The target is a bacterial DNA-binding transcriptional regulator of the PadR family.

Target sequence: MENNDAVQSILSELRRGVIVIAVLSQLKEEQYGYSLLKRLADQGFEMDQGTLYPLLRRLESQGLLQSIWRIEDDAHPRRYYVISSAGTDALVRLMNEWNQIVGTVQKML

Starting nanobody (numbered sequentially along the chain): QVQLQESGGGLVQAGGSLRLSCAASGRTFIINLMAWFRQTPGKEREFVAAIDMDTGDQLYADSVKGRLTISRGNAKNTVSLQMNVLKPDDTAVYYCAAFREVGFPTKTYWGQGTQVTVSS

Predicted complex (target, then binder):
């Protein structure tokens, strides 16, 4: 077993814990899935579609996002996502908890 | 792969009604949205209505709101288009379409089309 594979697995677990914050923060204005992937990657949060789309569906089912299908100029439907009011409240609470976790862990170092 | 089969087209008098159906077969679990489009000769396909296969949320073109209704059928992976108060302008070939949200490039599946003719 290579050390790099083990460390990458642990890093994935860490990223999974904060990815909701990243996704919600980028949905203050409507985004479709591919544009959201690009926005996240441009800011250093790379993920594949197989990770992002199940997360979007879960967050929507939890009431933290809303989505709507729109027909674009080329007659191709796209699903747009935007943060809900409950999602905005959740984001504030998540940011507060994140800041507290960072402070706590720094004291342990 | 997904295959789509339309039925229910035909000739109807203005003010009349028709019900179109579309059944999807094959790898249908990948379909997120099913829709109806229509096309008259010399024009591009025009969106008519769509339905989210998971939530049932509906979307309509402005030109058909209140007259046409899309719904999920009794059998899984089927959709219907109930067409009421038909006008001659509704005359077209109606195509069933299926879309998946995920994928690059995205994949659209089309049926063969069914003719709807509305006489005055």
């Amino acid at each position: 077993m290579e050390n790099n594979d083990a460390v990458q697995s642990i890093l994935s677990e860490l990223r999974r814990g904060v990815i909701v914050i990243a996704v919600l923060s980028q949905l203050k204005e409507e985004q479709y899935g591919y544009s959201l992937l690009k926005r996240l990657a441009d800011q250093g949060f790379e993920m594949d579609q197989g990770t992002l789309y199940p997360l979007l569906r879960r967050l929507e089912s939890q009431g933290l996002l809303q989505s709507i299908w729109r027909i674009e100029d080329d007659a191709h439907p796209r699903r747009y996502y935007v943060i809900s009011s409950a999602g905005t409240d959740a984001l504030v609470r998540l940011m507060n908890e994140w800041n507290q976790i960072v402070g706590t862990v720094q004291k342990m170092l | 792969q997904v295959q789509l089969q339309e039925s229910g087209g035909g000739l109807v008098q203005a003010g009349g009604s028709l019900r179109l159906s579309c059944a999807a077969s094959g790898r249908t679990f990948i379909i997120n949205l099913m829709a109806w489009f229509r096309q008259t000769p010399g024009k591009e396909r025009e969106f008519v209505a769509a339905i989210d296969m998971d939530t049932g949320d509906q979307l309509y073109a402005d030109s058909v709101k209140g007259r046409l209704t899309i719904s999920r059928g009794n059998a899984k992976n089927t959709v219907s288009l109930q067409m009421n108060v038909l006008k001659p302008d509704d005359t077209a070939v109606y195509y069933c379409a299926a879309f998946r949200e995920v994928g690059f490039p995205t994949k659209t599946y089309w049926g063969q089309g069914t003719q709807v003719t509305v006489s005055s």

All structures here are computed, and the effect of each replacement is inferred from those predictions rather than measured.

If the binder takes on F99A, its predicted engagement with the target is impaired. In the starting design, our reference for now, this CDR3 phenylalanine rests against target P77. Aromatic rings stack well on proline, and alanine probably cannot reach it. The variant has no reliably predicted pose.

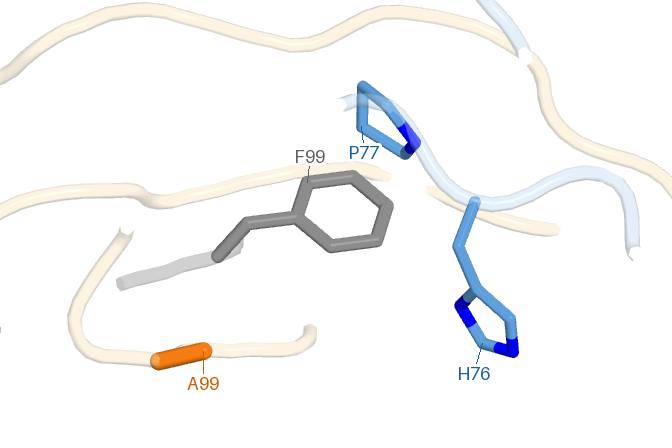
F99A beside target H76 and P77, with the old side chain gray, the new one orange and target residues blue. Each close-up shows one of several predicted models, with close polar atoms joined by dashes; only those that persist from model to model count as bonds in the text.

The E101I variant, modelled with the target, is seemingly a much weaker binder. CDR3's E101 lies against target Y53 and R79 and hydrogen-bonds to Y81. Isoleucine can neither make that side-chain bond nor complement the arginine's charge, which may be why no convincing complex emerges.

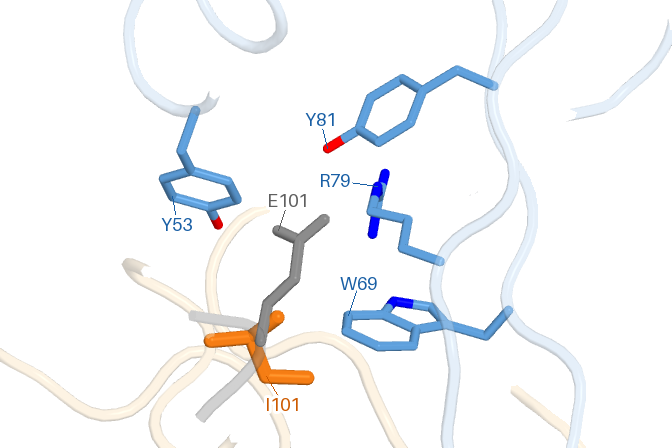
E101I with target Y53, W69, R79 and Y81.

The D52H variant is predicted to bind more weakly than the reference. D52, in CDR2, touches and hydrogen-bonds to target W69 while forming a salt bridge with R79. Histidine is bulkier and lacks the negative charge, so it probably cannot do both jobs, though the variant's placement is uncertain.

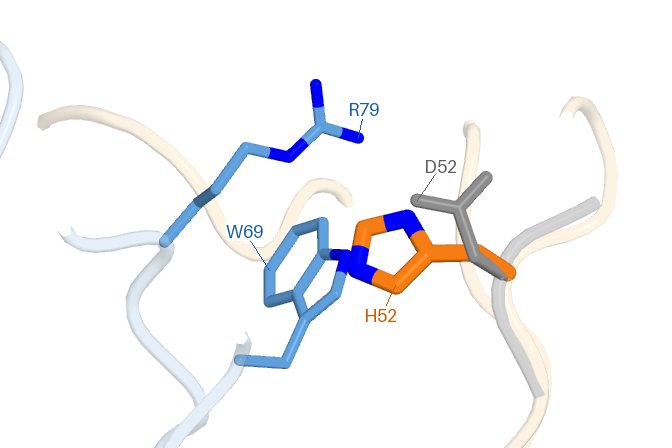
D52H overlaid on the reference pose, with target W69 and R79.

Introducing F99L into the binder sharply decreases its predicted affinity. Leucine keeps a sizeable hydrophobic group where phenylalanine met target P77, yet the docking becomes unreliable. Hydrophobicity alone seems insufficient, although the contacts don't explain why leucine fares worse than alanine.

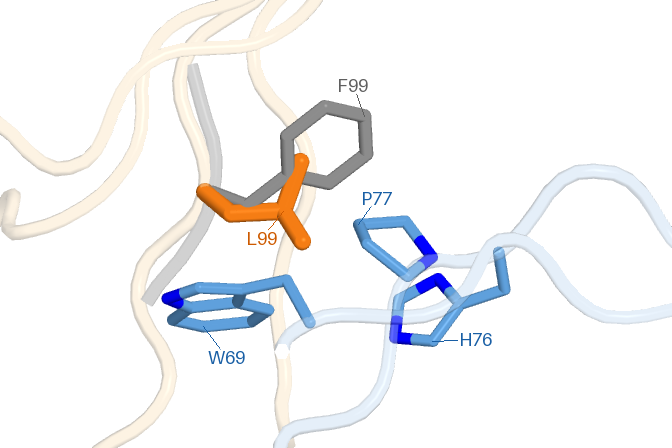
F99L overlaid on the reference pose, with target W69, H76 and P77.

As for F99M, the binder is expected to hold the target more loosely. Methionine is long and flexible enough to adapt to many surfaces, but it too yields no trustworthy pose. Together with alanine and leucine, this suggests that target P77 favors a flat aromatic face.

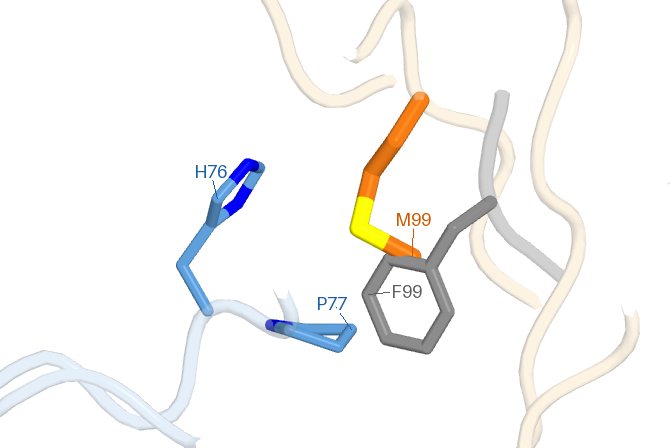
F99M near target H76 and P77.

The binder is altered by F104L, and its predicted grip loosens. This CDR3 ring only grazes target Q49 in the reference, yet with leucine the complex cannot be placed with confidence. So light a contact does not account for the loss.

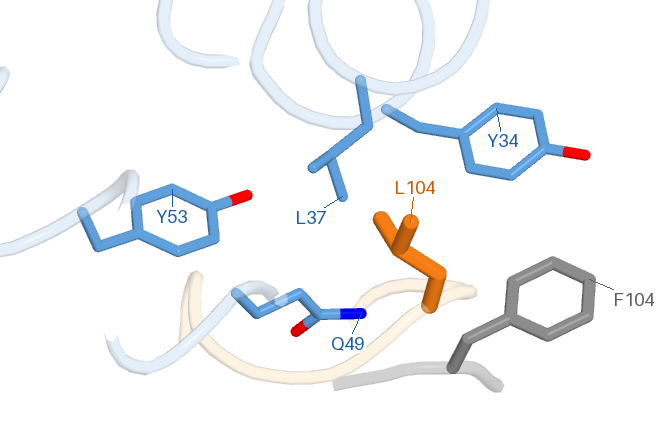
F104L among target Y34, L37, Q49 and Y53.

With D54W, engagement is expected to be impaired. CDR2's D54 sits at the edge of the interface, just brushing target R57. Tryptophan removes a negative charge near that arginine and adds considerable bulk. Either could matter, and there is no dependable pose to tell them apart.

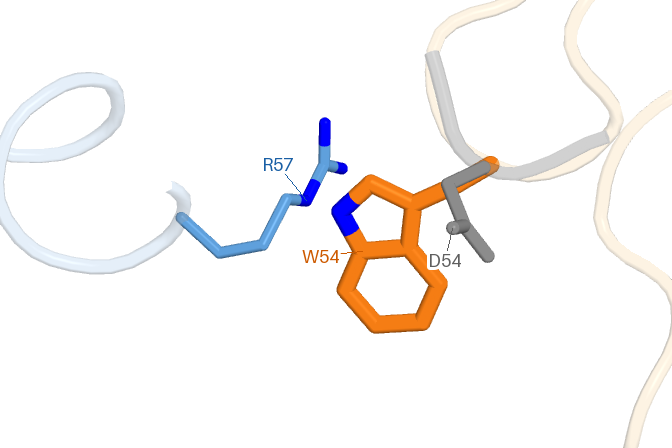
D54W overlaid on the reference pose, with target R57.

The modelled E101W variant looks like a far weaker binder. A large ring might in principle stack against target Y53 or R79, but no credible pose results. As with isoleucine, the likely problem is giving up a carboxylate in a site lined by arginine and tyrosines.

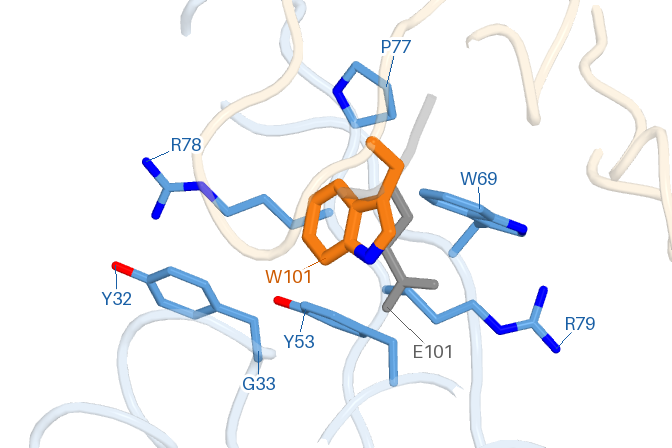
E101W with nearby target residues including Y53, W69, P77 and R79.

The T108A variant is predicted to bind more strongly, and it becomes the reference. T108, late in CDR3, hardly meets target H76, and alanine makes no lasting contact at all. Meanwhile binder E101 gains a backbone hydrogen bond to target R57. The benefit therefore seems indirect, perhaps because the smaller residue lets the loop settle differently.

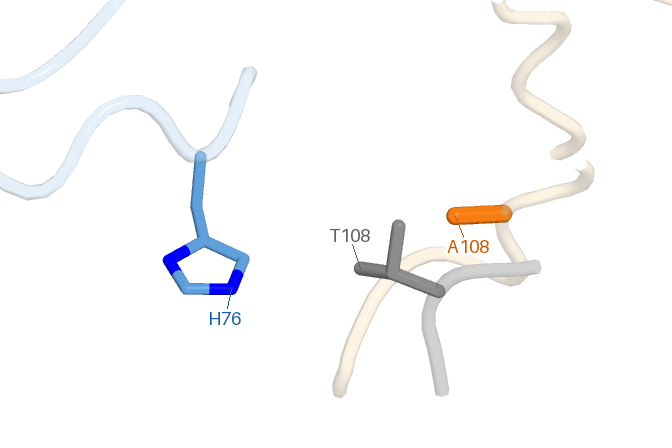
T108A next to target H76.

Introducing F104P on this background decreases predicted affinity. In the new reference, F104 is better seated, lying against target Y32 and Y34 with a backbone hydrogen bond to Q49. Proline retains only the Y34 contact, and E101 loses its bond to target R57. Having neither an aromatic ring nor a backbone NH, proline is probably a poor fit here.

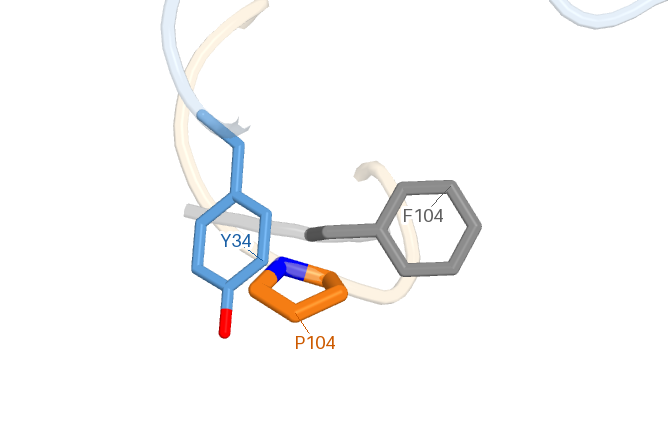
F104P by target Y34, with the reference binder overlaid on the variant's pose.

As for N32Y, the model points to looser binding. The CDR1 asparagine touches target W69, whereas tyrosine lies against R57 instead. Binder D54 gains a salt bridge with that arginine, but E101 loses its backbone bond to it. The new contacts apparently don't repay those they displace.

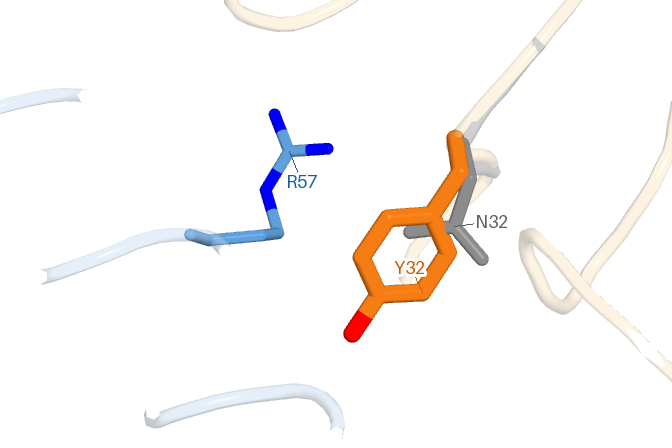
N32Y by target R57, with the reference binder overlaid on the variant's pose.

The binder is again altered by F104L, now alongside A108, and its predicted grip loosens. Leucine keeps target Y34 but gives up Y32 and the backbone bond to Q49. Binder E101 picks up packing on Y81 and V102 on Q49, while the E101 bond to R57 disappears. Leucine does have a backbone NH, so the ring itself seems to be what seats this stretch.

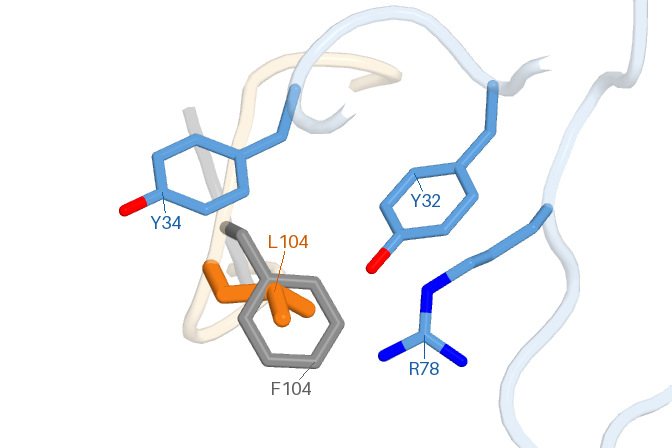
F104L near target Y32, Y34 and R78, with the reference binder overlaid on the variant's pose.

If the binder takes on T106L, its predicted engagement is greatly enhanced, so this replacement is carried forward. Threonine at this CDR3 position touches only target W69, while the longer, nonpolar leucine spans W69 and P77. Framework residue F47 also gains packing and a backbone-to-backbone hydrogen bond with target D74. Filling out the hydrophobic patch plausibly settles the neighboring target loop against the framework.

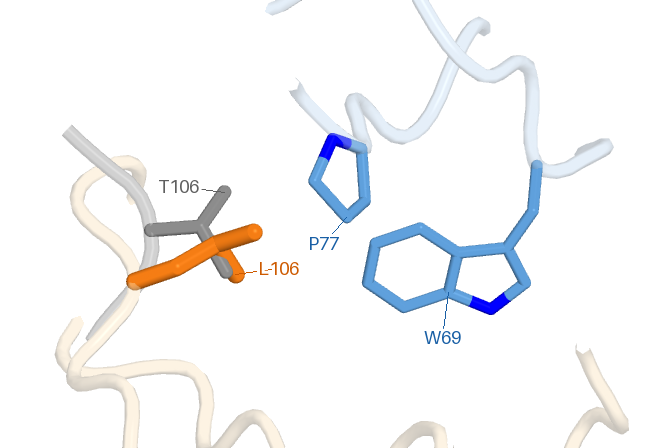
T106L with target W69 and P77.

The L59F variant is seemingly a weaker binder in the model. Both side chains at this CDR2 position rest on target W69 and I71, so the ring finds no new partner, and binder F47 stops packing against target D74. The extra bulk may disturb a fit that leucine already satisfies.

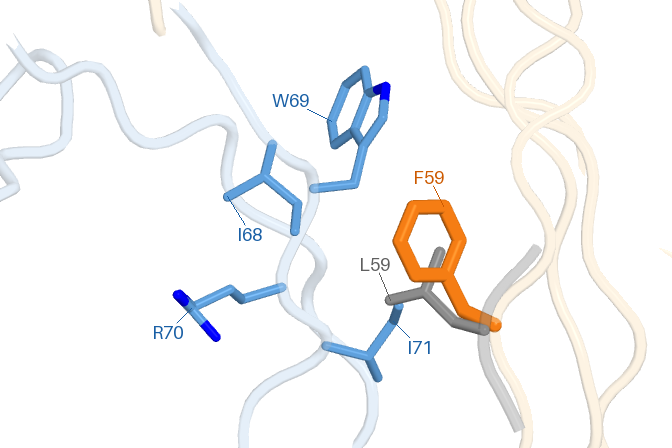
L59F along target I68, W69, R70 and I71.

The E101Y variant is expected to bind far more weakly than the reference. By now the glutamate lies against target Y53 and W69 and forms a salt bridge with R79. Tyrosine looks well connected, touching Y53, R57, R79 and Y81, with a backbone hydrogen bond to Y53 and a hydrogen bond to Y81. However, the salt bridge is gone, binder F47 releases D74, and binder L59 leaves W69. As isoleucine and tryptophan suggested, neutral bulk seems no substitute for the acid.

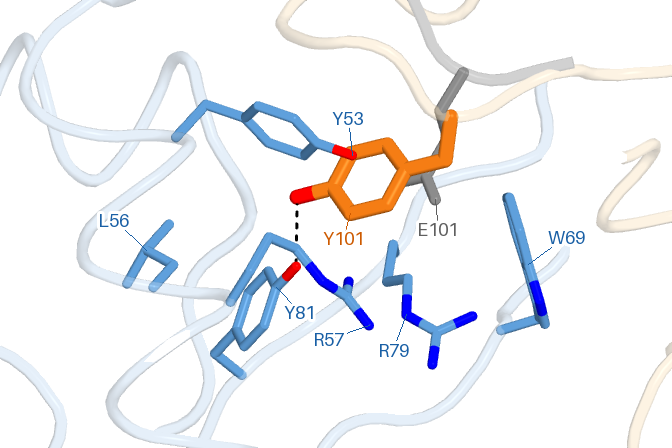
E101Y among target Y53, L56, R57, W69, R79 and Y81.

Introducing L33Q greatly decreases predicted affinity. This CDR1 leucine covers target W69 and P77, whereas glutamine keeps only W69 and the whole pose shifts. Binder F47 now meets P77, A50 meets W69, and D52 forms a salt bridge with R57. In exchange, binder N32 leaves W69, F37 leaves A75, and F47 loses its backbone bond with D74. A polar amide probably suits this hydrophobic center poorly.

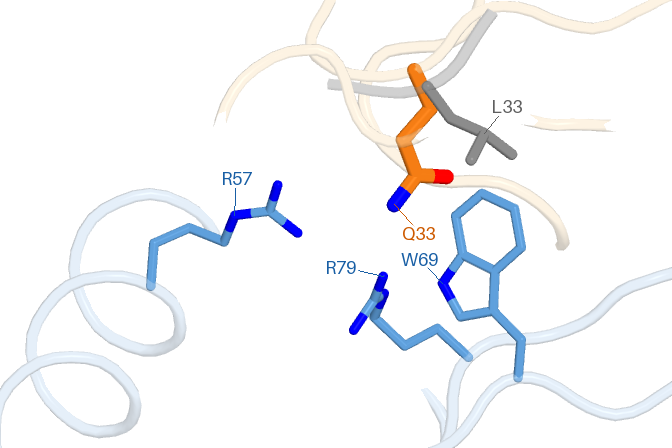
L33Q near target R57, W69 and R79, with the reference binder overlaid on the variant's pose.

As for L33F, much looser binding is predicted. Phenylalanine preserves the nonpolar character that leucine offered target W69 and P77, but no reliable pose is found. Taken with glutamine, this suggests the position is selective about size and shape as well as polarity.

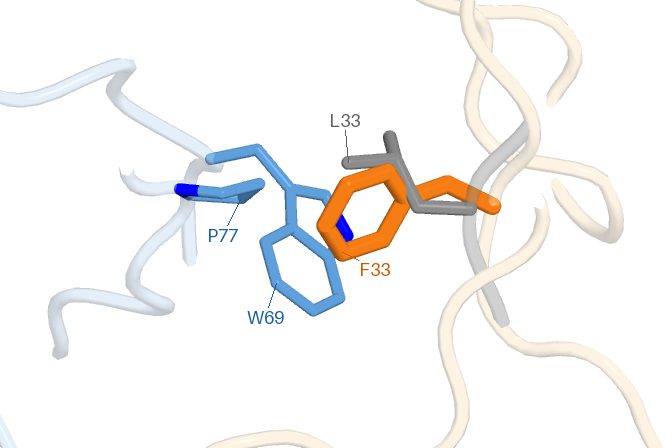
L33F overlaid on the reference pose, with target W69 and P77.

The binder is altered by G103T, and its predicted grip stays about as it was, so the reference keeps glycine. This CDR3 residue only skims target Q49 and Y53, while threonine packs against both. Binder E101 also gains contact with Y81, and V102 a backbone hydrogen bond to R57. There seems to be room for a small side chain, but the added contacts bring no clear benefit.

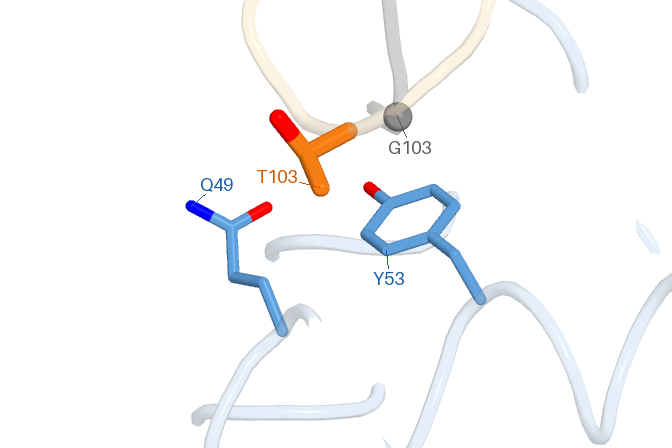
G103T with target Q49 and Y53.

With P105D, engagement is expected to be enhanced, and the replacement is kept. The CDR3 proline simply rests on target Y34. Aspartate maintains that contact and adds a hydrogen bond to the tyrosine, which apparently outweighs binder N32 slipping off target W69. Removing proline's backbone constraint could also contribute.

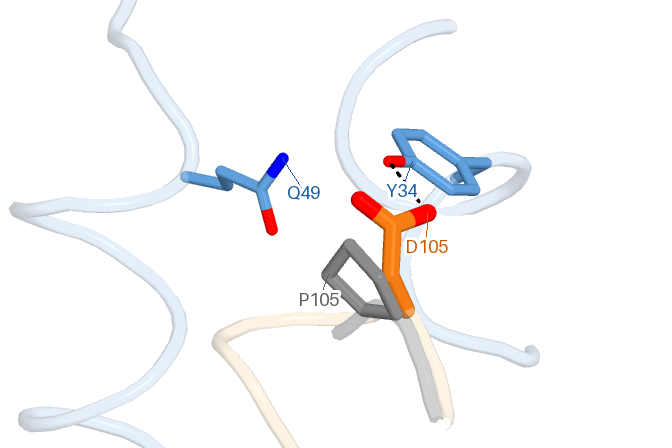
P105D with target Y34 and Q49.

The best design overall combines T108A, T106L and P105D, all in CDR3. It is predicted to bind far better than the starting nanobody, with a confidently modelled interface.

Final sequence: QVQLQESGGGLVQAGGSLRLSCAASGRTFIINLMAWFRQTPGKEREFVAAIDMDTGDQLYADSVKGRLTISRGNAKNTVSLQMNVLKPDDTAVYYCAAFREVGFDLKAYWGQGTQVTVSS

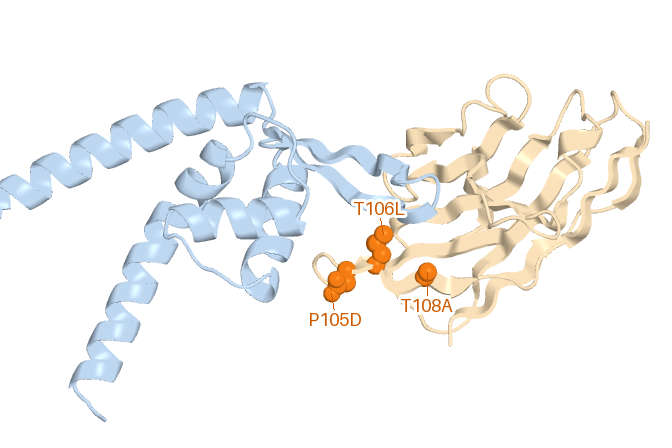
The whole final complex, with the target pale blue, the binder pale orange and side chains that differ from the start as orange spheres.

For this target, the predictions favor a closely fitted hydrophobic cover over W69, I71 and P77. Binder L33 and L106 each span W69 and P77, L59 bridges W69 and I71, and F99 sets an aromatic ring against P77. The framework extends this surface, with F37 on target A75 and F47 on I71 and D74, including a backbone bond to the latter.

Beside that patch, the models favor acids at binder positions 52 and 101. Both form salt bridges with target R79, while D52 hydrogen-bonds to W69 and E101 to Y53. Binder position 104 appears to need its ring, which in the final model nestles among target G33, Y34, L37, Q49, L52, Y53 and L56, with a backbone bond to Q49. Next door, aspartate at 105 supplies a hydrogen-bonding partner for target Y34. Alanine is preferred to threonine at 108, and 103 tolerates glycine or threonine.

The predictions argue against neutralizing either R79 partner, trading F99 or F104 for nonaromatic residues, making binder position 33 polar, or putting bulky rings at binder positions 32, 33, 54 and 59. Extra contacts alone are a poor guide here, since the favored designs keep the charge pairing and the hydrophobic fit intact.